The starting design is an 85-residue minibinder that lays two helices against a largely beta-stranded piece of an animal alpha-amylase.

Target sequence: MVESLSSPSVRNGTDMNDWWDNGNNQIAFCRGDRGFITINNDGYDLKETLQTCLSAGTYCDVISGSKEGGSCTGKTVTVNGDGTAYIEITTMEEDGVLAIHAKVRIMA

Starting binder sequence: DDDDEDEIEAIIFLLIMFIQFFENGQFQLLPPQQRSKFLKVLEKLVGMMEDYLDTDDVDDETRERITTMLKIAKYFIKQIKELLQ

Predicted complex (target, then binder):
Amino acid sequence: MVESLSSPSVRNGTDMNDWWDNGNNQIAFCRGDRGFITINNDGYDLKETLQTCLSAGTYCDVISGSKEGGSCTGKTVTVNGDGTAYIEITTMEEDGVLAIHAKVRIMA
Amino acid sequence: DDDDEDEIEAIIFLLIMFIQFFENGQFQLLPPQQRSKFLKVLEKLVGMMEDYLDTDDVDDETRERITTMLKIAKYFIKQIKELLQ
Repeated sequence: MVESLSSPSVRNGTDMNDWWDNGNNQIAFCRGDRGFITINNDGYDLKETLQTCLSAGTYCDVISGSKEGGSCTGKTVTVNGDGTAYIEITTMEEDGVLAIHAKVRIMA
Repeated sequence: DDDDEDEIEAIIFLLIMFIQFFENGQFQLLPPQQRSKFLKVLEKLVGMMEDYLDTDDVDDETRERITTMLKIAKYFIKQIKELLQ
């Protein structure tokens, strides 16, 4: 039995256990309930609903911008009650990485 | 201010996640192009920490933590650059 068949993106993680990939060069993982990273290095957009392991809320991507006064200067990520969020990283983006953390959650 | 402190804590945690990814052997499984992006993101996080240290608002405990993380991060950046050559 190959563990890659049970995609980590649909399970709550503990450390780096919520691994997800598309079988190519798009990956995501979280650590505990505090940090989530997604990387797109394919020649097509990443558009996925992924398990972030974070509490529900809106988070600022620290790669594309910062958190300022209750808003984000870059991309935002809205995490649902089950910890999942729609993640989009297009091929037009320079960095190809999105990263969020519990501390960059904005106030509703 | 509080937003800056929250952001620096997030950056430090994310840097640790990248370092753990490298230490777990997962970096060597990445395609070459993704390895280069990994390095660029690490360098971006280091730059954000250095910018934060240039402010006058950093208490001694936080300055020590960031300085320690910078030393560790720069060590891993050097190792990664050598692998990419």

On the binder's first helix, F13, L14, M17, F18 and F21 cover a patch of the target that includes F29, I37, A99 and H101, while the acidic N-terminal end lies by target S66 and K67. After a loop, the second helix brings Q34, K37, V41 and K44 alongside target N25, I39, N41, V97 and D95.

All structures and effects here come from a prediction model, and real binding may differ. Each variant is compared with the template, meaning the best design up to that point.

What does L30->N do in the binder's loop?

Prediction: The modelled interaction stays about the same. L30 only grazes target I27, and the asparagine finds no lasting partner. A few contacts shift elsewhere, but this leucine seems to contribute little. The template is unchanged.

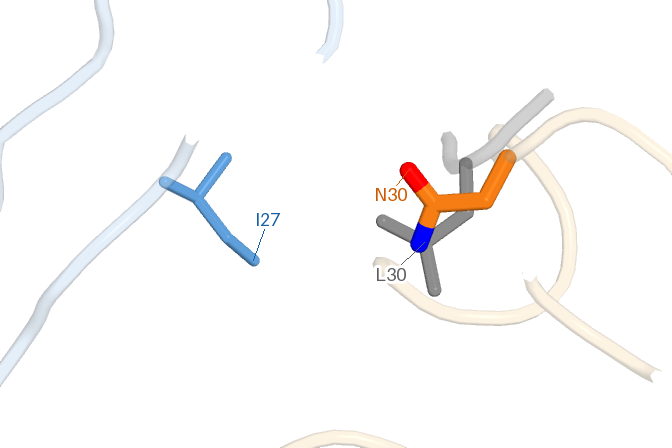
L30->N near target I27, with the old side chain in gray, the new one in orange and target residues in blue. Each close-up shows one of several predicted models, with close polar atoms joined by dashes; the text follows the consensus of the predictions, so the two can differ.

How does Q34->K fare on the second helix?

Prediction: Binding is expected to be much as before. The glutamine hydrogen-bonds to the backbone of target N25 and rests against I39 and N41, whereas lysine only leans on N25. Giving up those contacts has no clear cost, which suggests glutamine gains little from them. Q34 stays in the template.

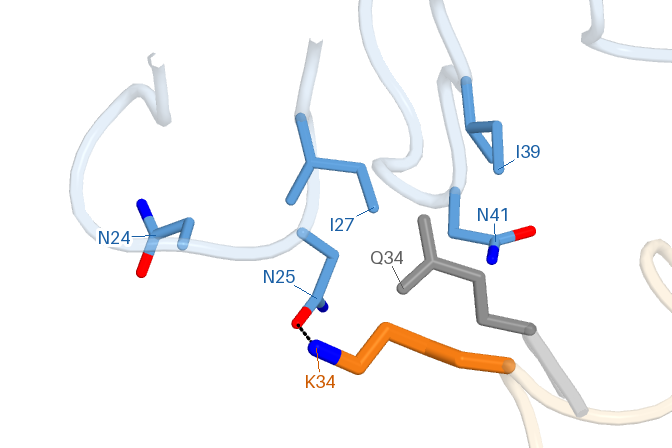
Q34->K with target N25, I27, I39 and N41.

What happens with L14->E on the first helix?

Prediction: This replacement is predicted to diminish binding sharply. L14 sits among target I37, V62 and A99, all nonpolar, and with glutamate the model cannot place the binder reliably. The likely cause is the cost of stripping water from a charge in a site that offers nothing in return. The leucine is kept.

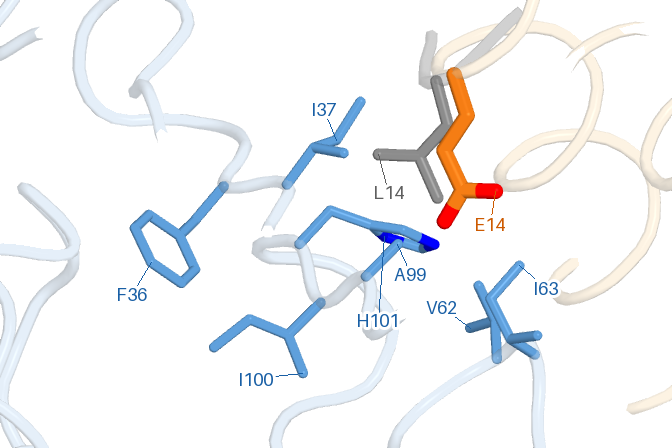
L14->E among target I37, V62, A99 and their neighbors.

And K44->W, further along the second helix?

Prediction: The variant is expected to be a much weaker binder. K44 forms a salt bridge with target D95, lies against I63 and hydrogen-bonds to its backbone. With tryptophan, no trustworthy complex emerges. Lost charge pairing, the bulk of a rigid ring or both could be responsible, and the template retains its lysine.

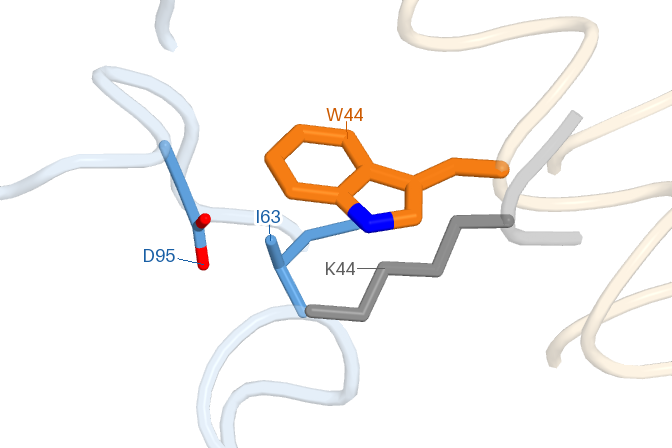
K44->W beside target I63 and D95.

What is the effect of M17->Q, midway along the first helix?

Prediction: It is computed to be strongly unfavorable. M17 nestles against target F29, C30, R31, G35 and I37, and the glutamine variant has no well-defined binding position. The two side chains are similar in length, so the trouble is probably a polar amide in a spot suited to nonpolar packing. M17 remains.

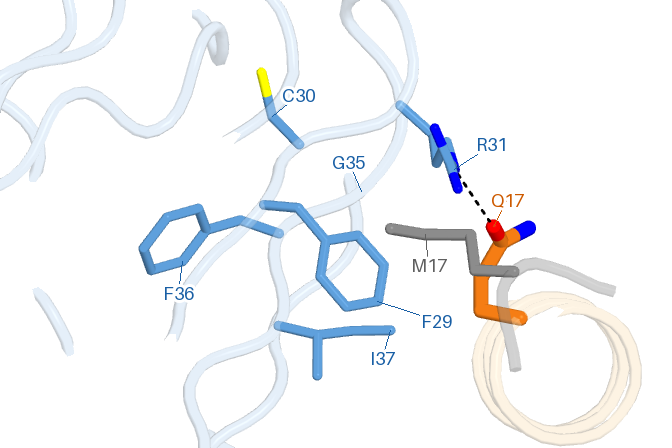
M17->Q against target F29, C30, R31, G35 and I37.

What comes of Q34->M?

Prediction: This replacement is predicted to boost binding greatly. Methionine gives up the hydrogen bond to target N25 but still touches N25, I39 and N41, and it adds I27. A flexible, nonpolar chain plausibly suits the two isoleucines better than glutamine or lysine does.

Other contacts adjust too. Binder F18 and K37 now reach target I39, K37 moves its hydrogen bond from the backbone of target N40 to that of D95, and binder K44 loses its bond to I63. This variant becomes the template.

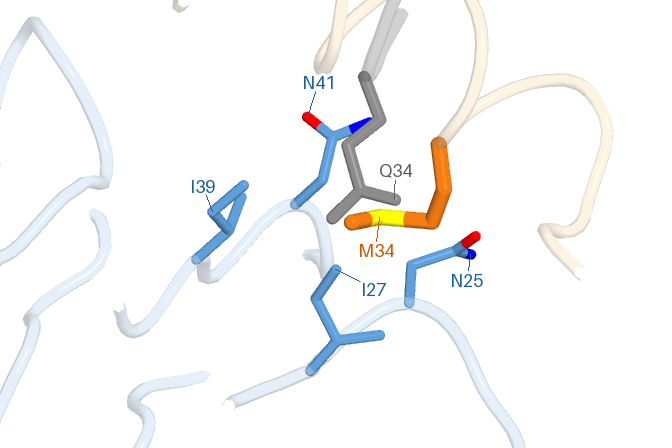
Q34->M with target N25, I27, I39 and N41.

How does the binder's loop respond to Q26->R?

Prediction: The computed effect is neutral. In the current template Q26 has no persistent contact, while arginine reaches target M16 and W19. Touching more of the target at this edge brings no evident benefit, so the replacement is not carried forward.

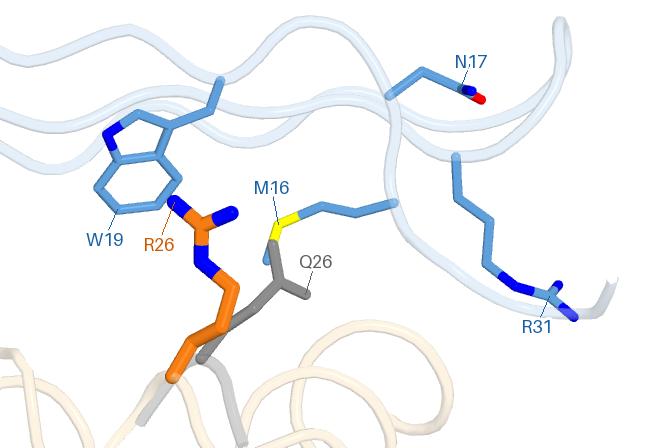
Q26->R near target M16 and W19.

What about Q33->D on the second helix?

Prediction: No clear change in binding is expected. Both residues make the same backbone hydrogen bond with target N41, and a bond of this kind can survive a change of side chain. The template keeps Q33.

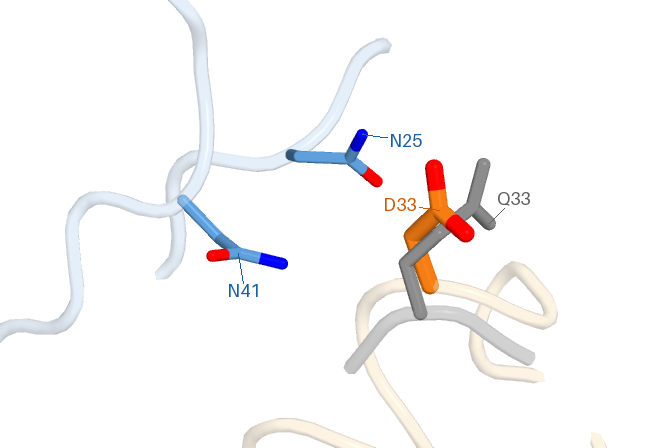
Q33->D near target N25 and N41.

What does L15->A do on the first helix?

Prediction: The modelled interaction is essentially unaffected. Neither leucine nor alanine holds a contact with the target. Although it is next in sequence to binder L14, a helix turns about 100 degrees per residue, so adjacent side chains can have very different jobs. L15 is left in place.

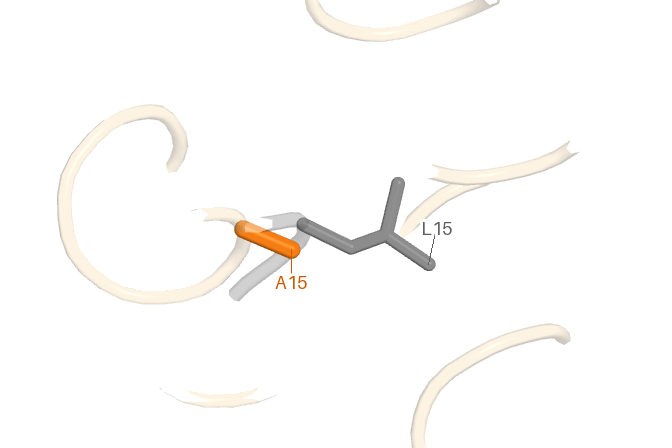
L15->A, with no target residue close enough to be drawn.

How does M34->H compare with the template?

Prediction: The modelled interaction gets much weaker. Histidine still touches target N25 and N41 but loses I27 and I39, and binder F18 also parts from I39. Its polar ring apparently cannot reproduce methionine's packing against the isoleucines, which supports the idea that this packing is what matters here. M34 is retained.

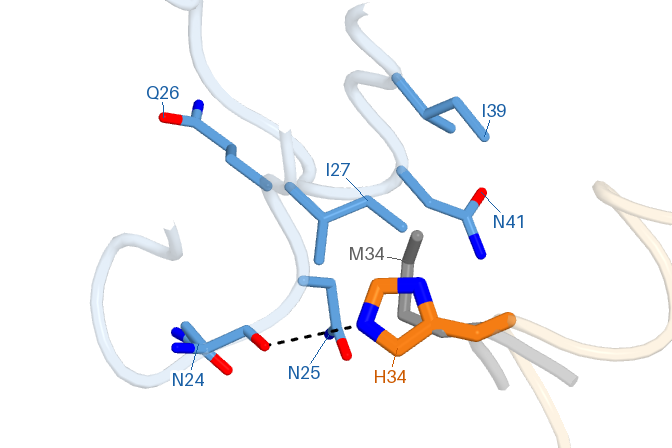
M34->H with target N25, I27, I39 and N41.

What follows from Q20->D on the first helix?

Prediction: The variant is expected to bind about as well as the template. A hydrogen bond to target R31 becomes a salt bridge with the same residue. Water competes well for charged groups, which may be why the ion pair offers no advantage. Q20 stays.

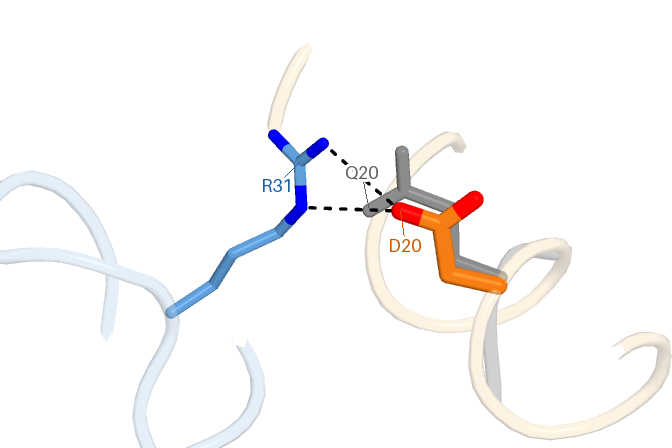
Q20->D facing target R31.

What is the result of K37->L on the second helix?

Prediction: It is expected to hurt considerably. Leucine preserves the packing against target I39 and N41 but cannot make lysine's hydrogen bond to the backbone of D95. Binder K40 picks up a bond to the backbone of target E94, evidently without making up the difference. Nonpolar contact alone seems insufficient here, and K37 is kept.

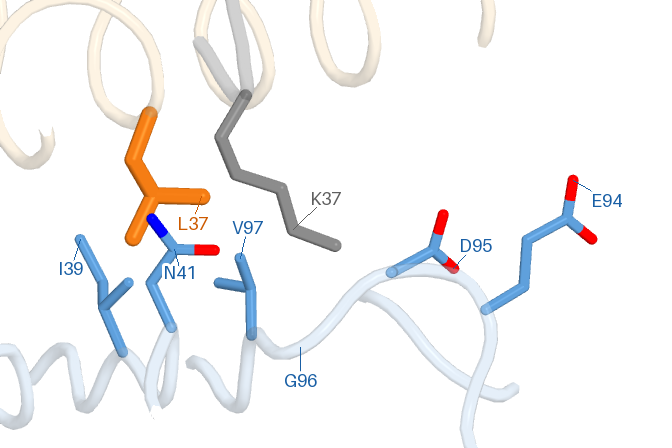
K37->L with target I39, N41, E94 and D95.

How does E7->K play out near the binder's N-terminus?

Prediction: This replacement is computed to be favorable. Glutamate simply rests on target S66. Lysine keeps that contact, extends to V62, and hydrogen-bonds to S66 and the backbone of G65. Its long chain supplies packing while its amino group donates hydrogen bonds, a likely reason for the gain. The new template carries Q34->M + E7->K.

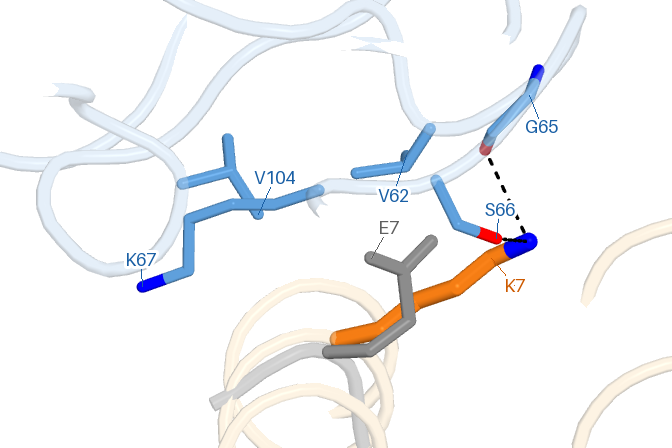
E7->K beside target V62, G65, S66 and K67.

What does P31->K do in the binder's loop?

Prediction: Computed binding holds roughly level. Proline only brushes target N24 and N25, whereas lysine lies against N24 and hydrogen-bonds to the backbone of G23. The contacts do not explain why this brings no gain. The template keeps its proline.

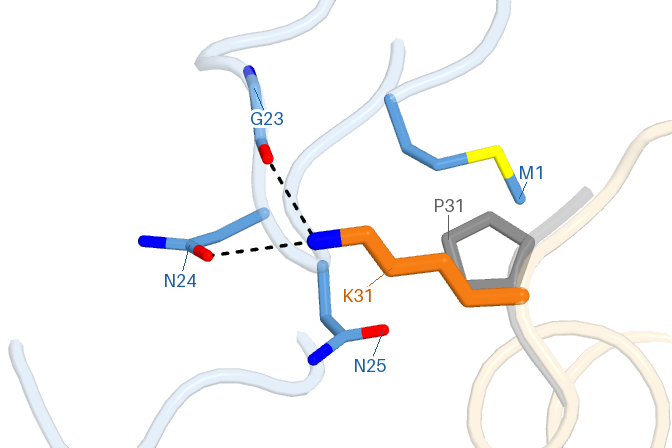
P31->K near target G23, N24 and N25.

What happens with I11->L on the first helix?

Prediction: It is expected to make little difference. Isoleucine has no stable contact with the target, and leucine touches V62. Binder K7 already lies against that valine, so there may be little left to gain. I11 remains.

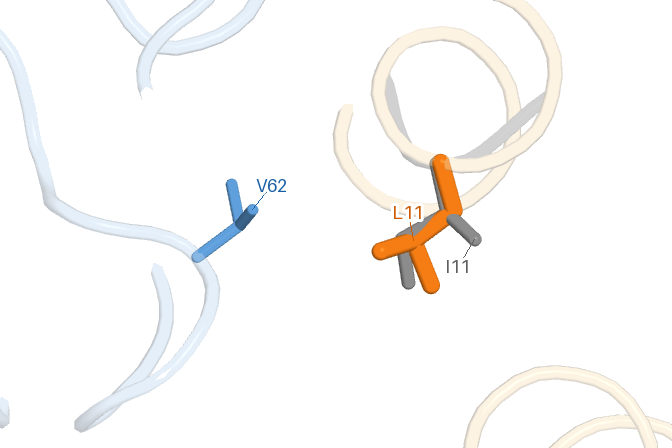
I11->L next to target V62.

And K37->N on the second helix?

Prediction: Binding is predicted to diminish substantially. Asparagine keeps the contact with target N41 but loses both I39 and the hydrogen bond to the backbone of D95. New contacts from binder Q33 to target N41 and binder K44 to target I63 do not compensate. Leucine and asparagine both miss the D95 bond, suggesting that this position depends on lysine's reach and charged tip. The template is unchanged.

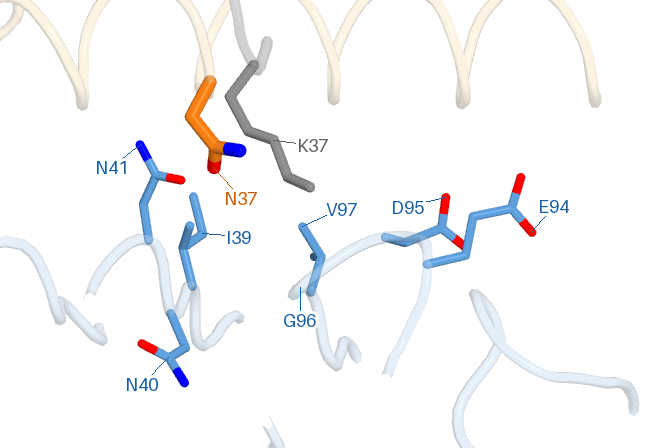
K37->N with target I39, N41 and D95.

The best design overall is Q34->M + E7->K. It is expected to be a much stronger binder than the starting design, and its interface is modelled with confidence.

Final binder sequence: DDDDEDKIEAIIFLLIMFIQFFENGQFQLLPPQMRSKFLKVLEKLVGMMEDYLDTDDVDDETRERITTMLKIAKYFIKQIKELLQ

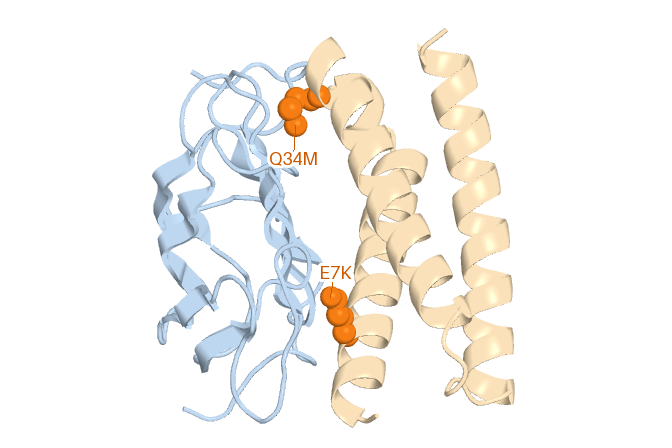
The final complex, with the target in pale blue, the binder in pale orange and the side chains from Q34->M + E7->K as orange spheres.

For this target, the predictions favor a nonpolar center. Binder L14 and M17 cover the strands around target F29, I37 and A99, flanked by the binder's F13, F18 and F21, which were not varied. At binder position 34, flexible methionine does best of the residues tried, spanning target I27 and I39.

Around that center, the predictions favor long, positively charged side chains with specific partners: binder K7 for target G65 and S66, binder K37 for the backbone of target D95, and binder K44 for that aspartate's charge. Binder positions 11, 15, 20, 26, 30, 31 and 33 tolerate the replacements tried, but new contacts there bring no predicted gain. The things to avoid are a charge at binder position 14, a polar amide at 17, histidine at 34, a shorter uncharged side chain at 37 and a bulky aromatic ring at 44.